A lone cysteine, in a loop just ahead of a proline and a helix, marks the site studied here on a UPF0033 domain-containing protein from Alphaproteobacteria. The binder is an antibody Fv.

Target sequence: MQKKIMNIINLSGEVCPMTFVKTRLAIEKINYGERIKVIFDSSEAEVNVPRSLKELNHKIIEINKLDQNNFYIIIEK

Starting design: VH: QVQLQQSGPGLVKPSGTLSLTCAVSGASISGKYQWSWVRQSPGRGLEWIGGIYGGDEKVYSPSLKSRVTMSVDQPKNQFSLHLTSVTAADTAVYYCARRRSTSEYWGQGTLVTVSS VL: DIQLTQSPSSLSVSVGDRVTITCRASQAIVGFLAWYQQKPGKAPKLLLYAYSERASGVPSRFSGSGSGTDFTLTISSLQPEDFATYYCQHFLLNKFFGGGTKVEIK

Here is the predicted structure of the unmutated complex.
């Protein structure tokens, strides 16, 4: 069931919209069927990034908290 | 606790340069924030001029890009706006602002009048 | 460039009224949408971000919705302190503001 995560990209400390822009850039660099894990620490990003990815029809595999301040999104191209 | 204090001349001659400074207290200018300048003309809405994103990336409004620069003075913990070749159309209240996540701080605003 | 058209441009309303303000983008937007409140002589204040999320300290009577090209700010029961001008804003790298909606006492 698990597919390989090609990269883990840490965007902690990034501000919107750079959180979303850098996530999209990372998706562009992988092949179809590959996955990336992206880490964020912004409450605005926790709402905006998944919503914007869904509006662009990107496949979100998982969103989970790492701790109180950090979350990650696993995205498949 | 974060405060943005604006300074700079309120009167600029046509063809001159508009220069404003935003001094920051309660946060480091080198922190990862959206630092921006926005203006508002009398009777018009708000217009974004440009911003500094996450550290040091600068983005300017396409309509002003040829005349605008922004700079950071890290030792003084401040950032500045320079707009060249001004005309009466540049008369406005100018604001600096900082945003991260759910919070946003604004300077007090500076009315800049472009007049002979 | 994305143009944001707000409607109405002004409203005359009474305390307790439900107020609805619309923001329409010239094309489907990707990225972030925010709402700002501005009172005369003051800087704008962030009201909502991420289409519908309230900024810190914003009362629950303010709510937002929308997607694609159409976005709405709702004030469920207008209070005396809510008479102001409201702006929508979209941003990705560049930022764009709507023309504003002035909410005035009837």
């Amino acid at each position: 069931m698990q597919k390989k995560i090609m990269n883990i990209i840490n965007l902690s400390g990034e501000v919107c919209p750079m959180t979303f822009v850098k996530t999209r850039l990372a998706i562009e660099k992988i092949n179809y069927g590959e996955r990336i894990k992206v880490i964020f620490d912004s409450s605005e990003a926790e709402v905006n990034v998944p919503r914007s990815l869904k509006e662009l029809n990107h496949k979100i595999i998982e969103i989970n908290k790492l701790d109180q301040n950090n979350f990650y999104i696993i995205i498949e191209k | 606790q974060v405060q943005l204090q604006q300074s700079g001349p309120g009167l600029v001659k046509p063809s001159g340069t508009l220069s404003l400074t935003c001094a920051v207290s309660g946060a480091s200018i080198s922190g990862k924030y959206q630092w921006s300048w926005v203006r508002q003309s009398p009777g018009r809405g708000l217009e974004w001029i440009g911003g500094i994103y996450g550290g040091d990336e600068k983005v300017y409004s396409p309509s002003l890009k040829s005349r605008v620069t922004m700079s950071v003075d890290q030792p003084k913990n401040q950032f500045s706006l320079h707009l060249t070749s001004v005309t009466a159309a540049d008369t406005a209240v100018y604001y600096c602002a900082r945003r991260r996540s759910t919070s946003e701080y604004w300077g007090q605003g500076t009315l800049v009048t472009v007049s002979s | 460039d994305i143009q944001l058209t707000q409607s109405p441009s002004s409203l005359s309303v009474s305390v307790g009224d439900r107020v609805t303000i619309t923001c329409r983008a010239s094309q489907a937007i990707v990225g972030f949408l925010a709402w700002y409140q501005q009172k005369p002589g003051k800087a704008p204040k962030l009201l909502l971000y991420a289409y519908s999320e309230r900024a810190s300290g914003v009362p629950s009577r303010f709510s937002g919705s929308g997607s694609g090209t159409d976005f709405t700010l709702t004030i469920s029961s207008l209070q005396p302190e809510d008479f102001a001008t409201y702006y929508c804003q979209h941003f990705l790298l560049n930022k764009f503001f709507g023309g504003g909606t002035k909410v005035e006492i009837k």

Each verdict on binding rests on a predicted score for the interface, and the structures too are computed, not measured. Binder residues carry H: for the heavy chain or L: for the light chain, and target residues have no prefix. Numbering runs sequentially along each chain. Every mutant is made from, and compared with, the best design so far, called the template. The first template is the starting design, which the modelling cannot place on the target with confidence.

What does H:S101Y, a serine-to-tyrosine mutation in CDR-H3, do?

Prediction: The mutant ranks worse and is set aside. A small hydroxyl side chain becomes a large aromatic one, but neither design has a reliable pose, so contacts cannot explain the loss.

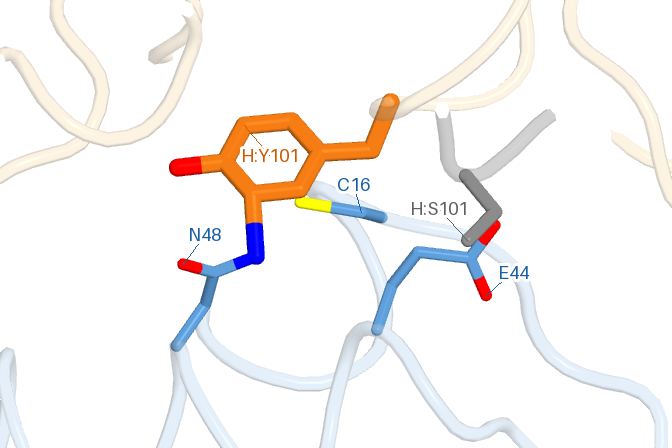
H:S101Y near C16, E44 and N48, with the old binder laid onto the new pose; in close-ups the old side chain is gray, the new one orange and the target's residues blue. Dashes in these pictures mark polar contacts in a single prediction; the text counts only contacts that most of the models share.

How does L:F32Q fare in CDR-L1?

Prediction: It is inferior by the score, and the template stays. Glutamine puts a flexible, polar amide in place of a flat, hydrophobic ring. The placement remains uncertain, so no particular contact can be blamed.

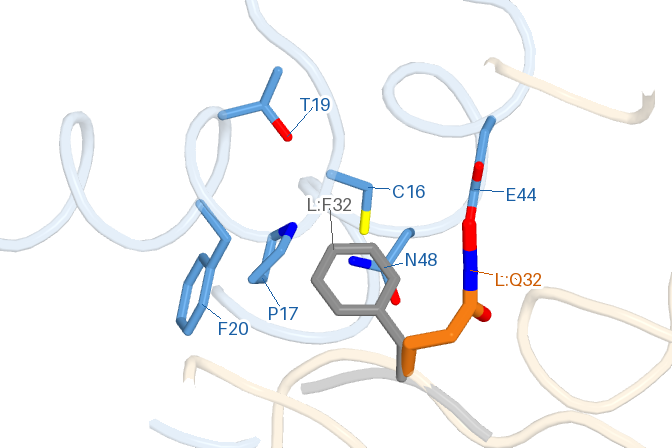
L:F32Q with the target's C16, P17, T19, F20, E44 and N48.

What follows from H:Q34L in CDR-H1?

Prediction: Computed binding goes down, and the glutamine stays. Leucine is similar in size but has no side-chain hydrogen-bonding groups. With no dependable pose for either design, the cause is unclear.

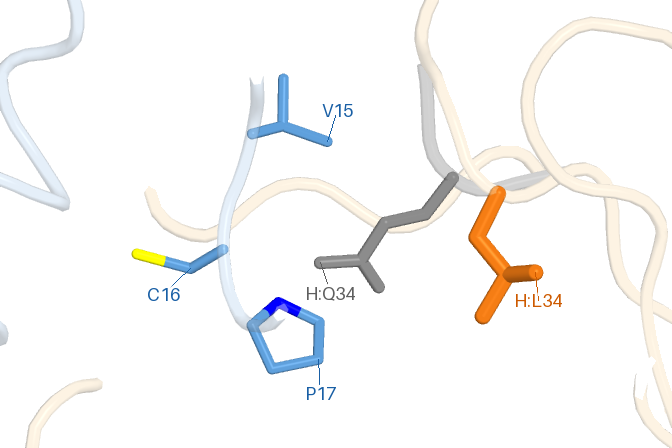
H:Q34L beside the target's V15, C16 and P17.

What is the effect of L:F91Y, which adds a hydroxyl to a ring in CDR-L3?

Prediction: This is a large predicted gain, and the mutant becomes the template. The Fv now takes up a well-defined pose, in which L:Y91 rests against E44 and hydrogen bonds to it. Phenylalanine has no hydroxyl to offer a carboxylate, so the new bond plausibly helps fix the binder in place.

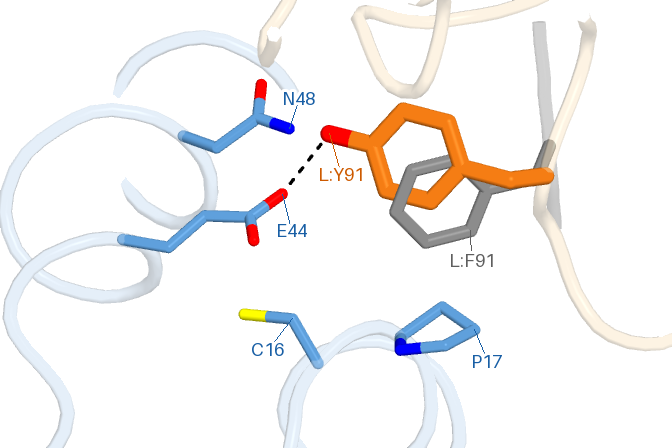
L:F91Y with the target's C16, P17, E44 and N48.

How does L:F32V compare with this template?

Prediction: Predicted affinity falls sharply, and the mutant is dropped. In the template, the ring of L:F32 lies against C16, P17, F20 and N48, a largely nonpolar patch. With valine there is no longer a trustworthy pose. Valine is hydrophobic too, but probably too short to cover this surface.

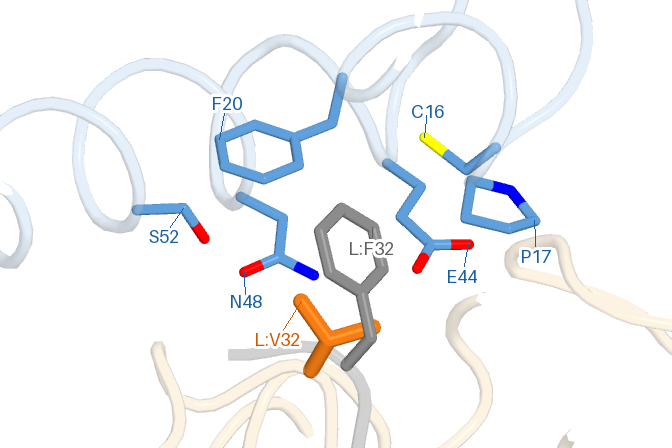
L:F32V laid onto the earlier design's pose, near C16, P17, F20, E44, N48 and S52.

And L:F32S, at the same position?

Prediction: The mutant ranks far worse, so L:F32 is retained. Small, polar serine replaces the ring that covers C16, P17, F20 and N48, and the pose again becomes uncertain. Glutamine, valine and serine all do worse than phenylalanine, which suggests that the patch calls for a broad, flat, hydrophobic side chain.

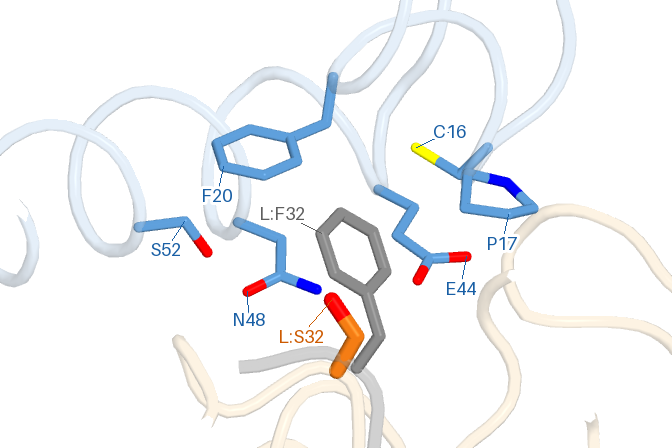
L:F32S laid onto the earlier design's pose, among C16, P17, F20, E44, N48 and S52.

What happens when H:S101D puts a negative charge in CDR-H3?

Prediction: Computed binding goes up, and the mutation joins L:F91Y in the template. The serine hydrogen bonds to S43. Aspartate nestles against both S42 and S43, hydrogen bonds to them, and also bonds to the backbone of S43 and E44. Next door, H:R100 gains a salt bridge with D41.

S43 and E44 begin a helix, where free backbone NH groups suit a short carboxylate. This capping arrangement may outweigh the repulsion from the nearby negative charge of E44.

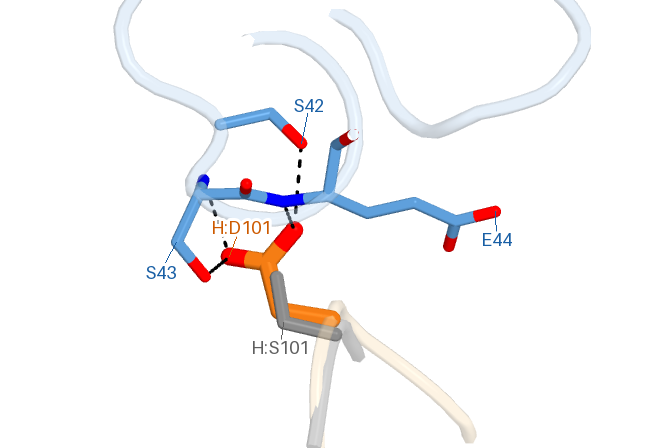
H:S101D beside the target's S42, S43 and E44.

What comes of giving a CDR-L1 glycine a side chain, with L:G31N?

Prediction: The result is a predicted loss, and the glycine stays. The backbone of L:G31 hydrogen bonds to N48 and S52. Asparagine keeps the bond to N48, loses the one to S52 and adds one to E55. Glycine may let the loop lie closer to this helix, an advantage the new bond apparently does not repay.

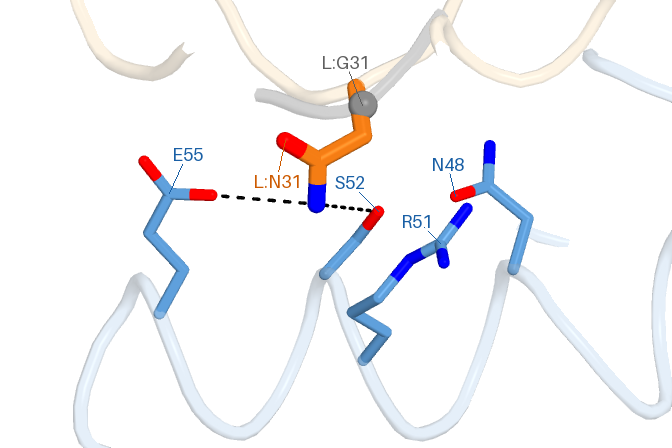
L:G31N with the target's N48, R51, S52 and E55.

How does H:Y53I perform in CDR-H2?

Prediction: It ranks about the same, and the template is unchanged. Tyrosine and isoleucine both lean on M18, so that contact seems not to need a ring. Around them, H:K32 moves from G13 to form a salt bridge with E14, but also nears the like-charged K22. H:E57 loses its salt bridge with K22. These shifts may roughly cancel.

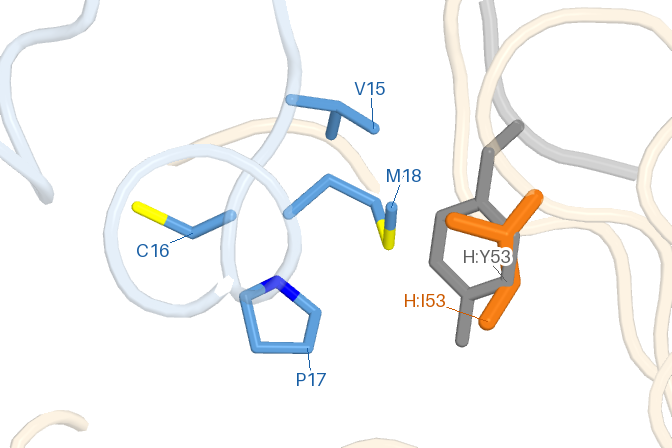
H:Y53I near the target's V15, C16, P17 and M18.

What does H:K32Y do in CDR-H1?

Prediction: Predicted affinity falls, so the lysine is kept. Both side chains rest against G13, and the contacts do not account for the difference. The lost positive charge could matter near the acidic E14 and D41, but that is conjecture.

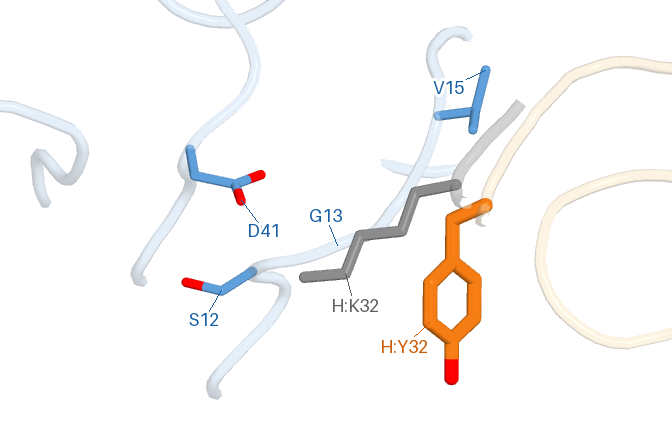
H:K32Y with the target's S12, G13, V15 and D41.

What about L:L93M in CDR-L3?

Prediction: Computed binding holds steady, and the mutation is not adopted. Methionine touches M18 and V21 just as leucine does, while H:R100 picks up a contact with V15. The two nonpolar side chains seem to serve this stretch of helix equally well.

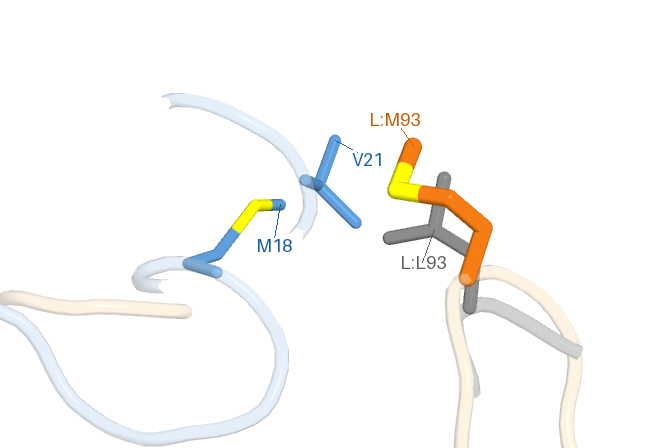
L:L93M beside the target's M18 and V21.

What is the outcome of L:A50L in CDR-L2?

Prediction: The mutant is far inferior by the score and is discarded. L:A50 sits against N48, with its backbone hydrogen bonded to R51. With leucine, the binder can no longer be placed reliably. The likely reason is crowding, since a backbone this close to the helix leaves little room for a branched side chain.

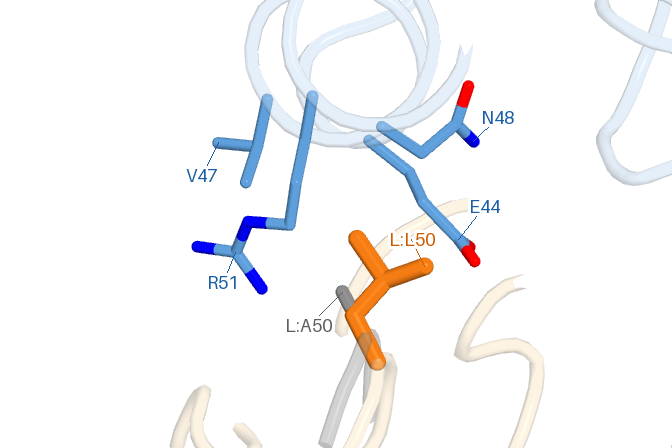
L:A50L among the target's E44, V47, N48 and R51.

How does an aromatic ring fare in CDR-L3, with L:L93F?

Prediction: The ranking is essentially unchanged, and leucine stays. Phenylalanine keeps the contact with V21 but gives up M18, and L:G31 loses its backbone bond to S52. Position L:93 thus appears tolerant of several hydrophobic shapes. The S52 bond also looks dispensable here, so it may not fully explain the L:G31N result.

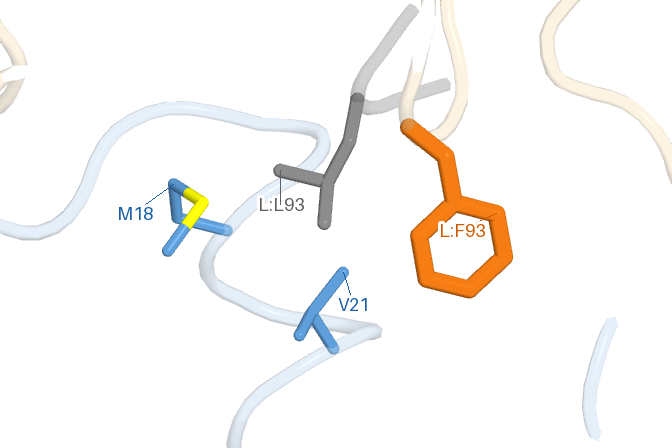
L:L93F beside the target's M18 and V21.

What happens with H:D101Q, which exchanges the carboxylate for a longer, neutral amide?

Prediction: Computed binding goes down steeply, and the aspartate remains. Glutamine keeps a hydrogen bond to S43 but loses the bonds to S42 and to the backbone of S43 and E44. The salt bridge from H:R100 to D41 goes too, although H:Y53 gains a contact with V15.

Removing the like charge beside E44 evidently does not make up for this. Serine is also neutral, yet trails aspartate by less, so length probably matters as well as charge.

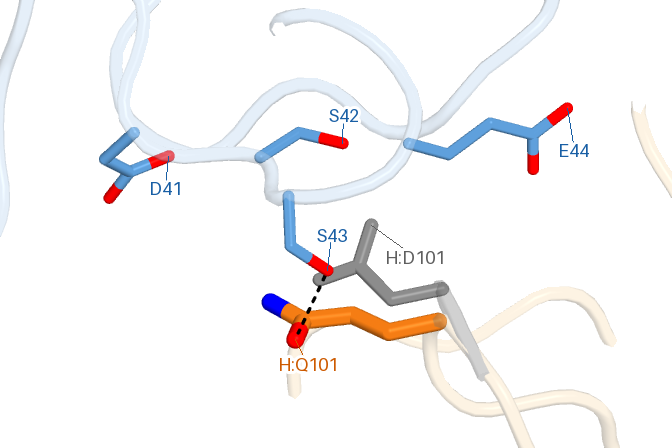
H:D101Q with the target's D41, S42, S43 and E44.

What does H:E57Y change in CDR-H2?

Prediction: Predicted affinity stays level, and the template stands. Glutamate touches M18 and forms a salt bridge with K22, whereas tyrosine keeps only the M18 contact. Elsewhere, H:Q34 gains a hydrogen bond to the backbone of C16, and H:R100 meets V15. Either the salt bridge contributes little or these additions offset it.

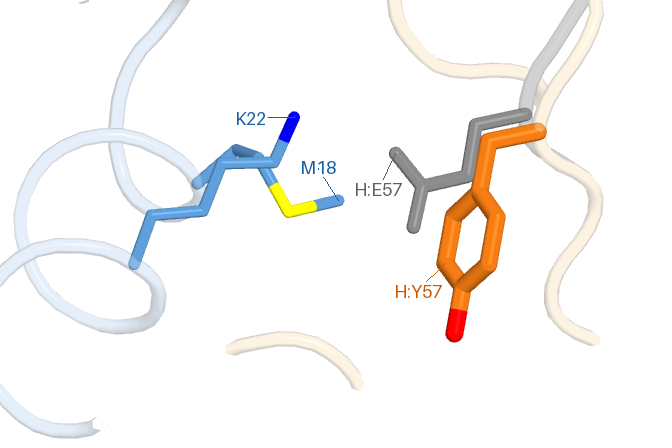
H:E57Y near the target's M18 and K22.

What is the effect of trimming a CDR-L2 tyrosine, with L:Y51A?

Prediction: The two designs are about equal by the score, so the tyrosine is left in place. Its ring lies against the target's R51, while alanine makes no lasting contact. Meanwhile, the backbone of L:G31 gains a bond to E55, and H:R100 touches V15. The ring seems dispensable, though the new contacts may mask a cost.

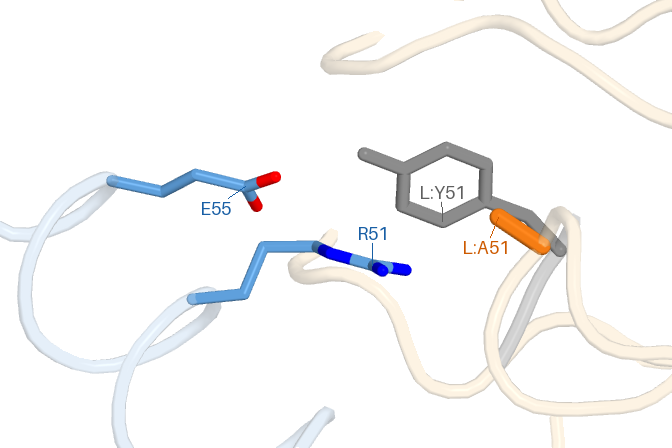
L:Y51A with the target's R51 and E55.

How does L:V30A fare in CDR-L1?

Prediction: It ranks worse and is not carried forward. Valine fits against F20, S52 and L56, but alanine reaches only S52. The two hydrophobic partners are the ones lost, which suggests that valine earns its place by bridging nonpolar side chains on neighbouring helices.

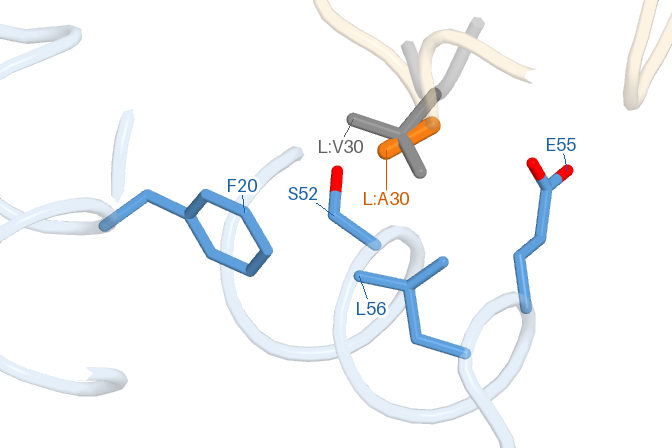
L:V30A among the target's F20, S52, E55 and L56.

What follows from H:G54P in CDR-H2?

Prediction: The mutant is superior by the score and becomes the template. Glycine only grazes V15, whereas the proline ring sits firmly against it. The added nonpolar contact is a likely cause, and proline may also stiffen the loop in a suitable shape.

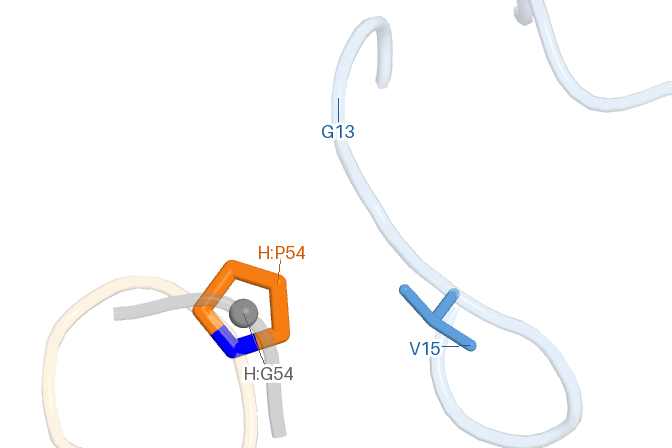
H:G54P beside the target's G13 and V15.

The best design overall carries L:F91Y/H:S101D/H:G54P. It ranks far better than the start, and its interface is predicted with confidence.

Final design: VH: QVQLQQSGPGLVKPSGTLSLTCAVSGASISGKYQWSWVRQSPGRGLEWIGGIYPGDEKVYSPSLKSRVTMSVDQPKNQFSLHLTSVTAADTAVYYCARRRDTSEYWGQGTLVTVSS VL: DIQLTQSPSSLSVSVGDRVTITCRASQAIVGFLAWYQQKPGKAPKLLLYAYSERASGVPSRFSGSGSGTDFTLTISSLQPEDFATYYCQHYLLNKFFGGGTKVEIK

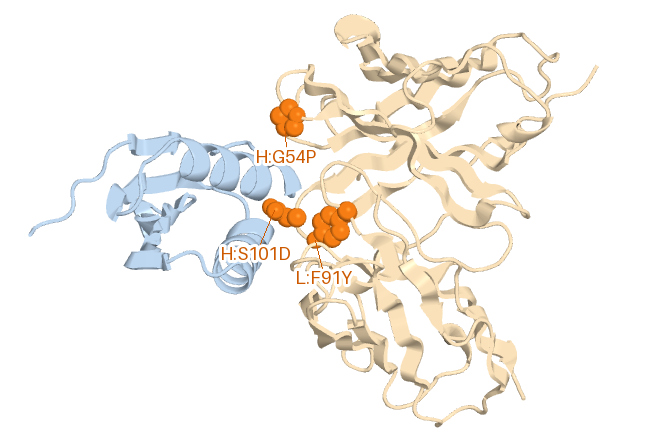
The whole final complex, with the target pale blue, the binder pale orange and the side chains that differ from the start as orange spheres.

On this target, the predictions favor nonpolar cover around the cysteine, with precise polar contacts alongside. That means an aromatic ring at L:32 over C16, P17, F20 and N48, valine's bulk at L:30 against F20 and L56, and proline at H:54 against V15. The polar side calls for tyrosine at L:91, donating a hydrogen bond to E44, and a short carboxylate at H:101 for the helix start at S42 to E44.

In the final model, H:R99 also pairs with E44, H:R100 with D41 and L:E53 with R51, though no mutant tests these binder residues directly. There is more freedom at H:53, H:57, L:51 and L:93, where the mutations tried leave computed binding about level.

The predictions argue against adding bulk at L:31 or L:50, where the binder's backbone meets the helix bearing N48. They also disfavor giving up the ring at L:32, shrinking L:30, placing a longer side chain at H:101, and exchanging the lysine at H:32 for tyrosine.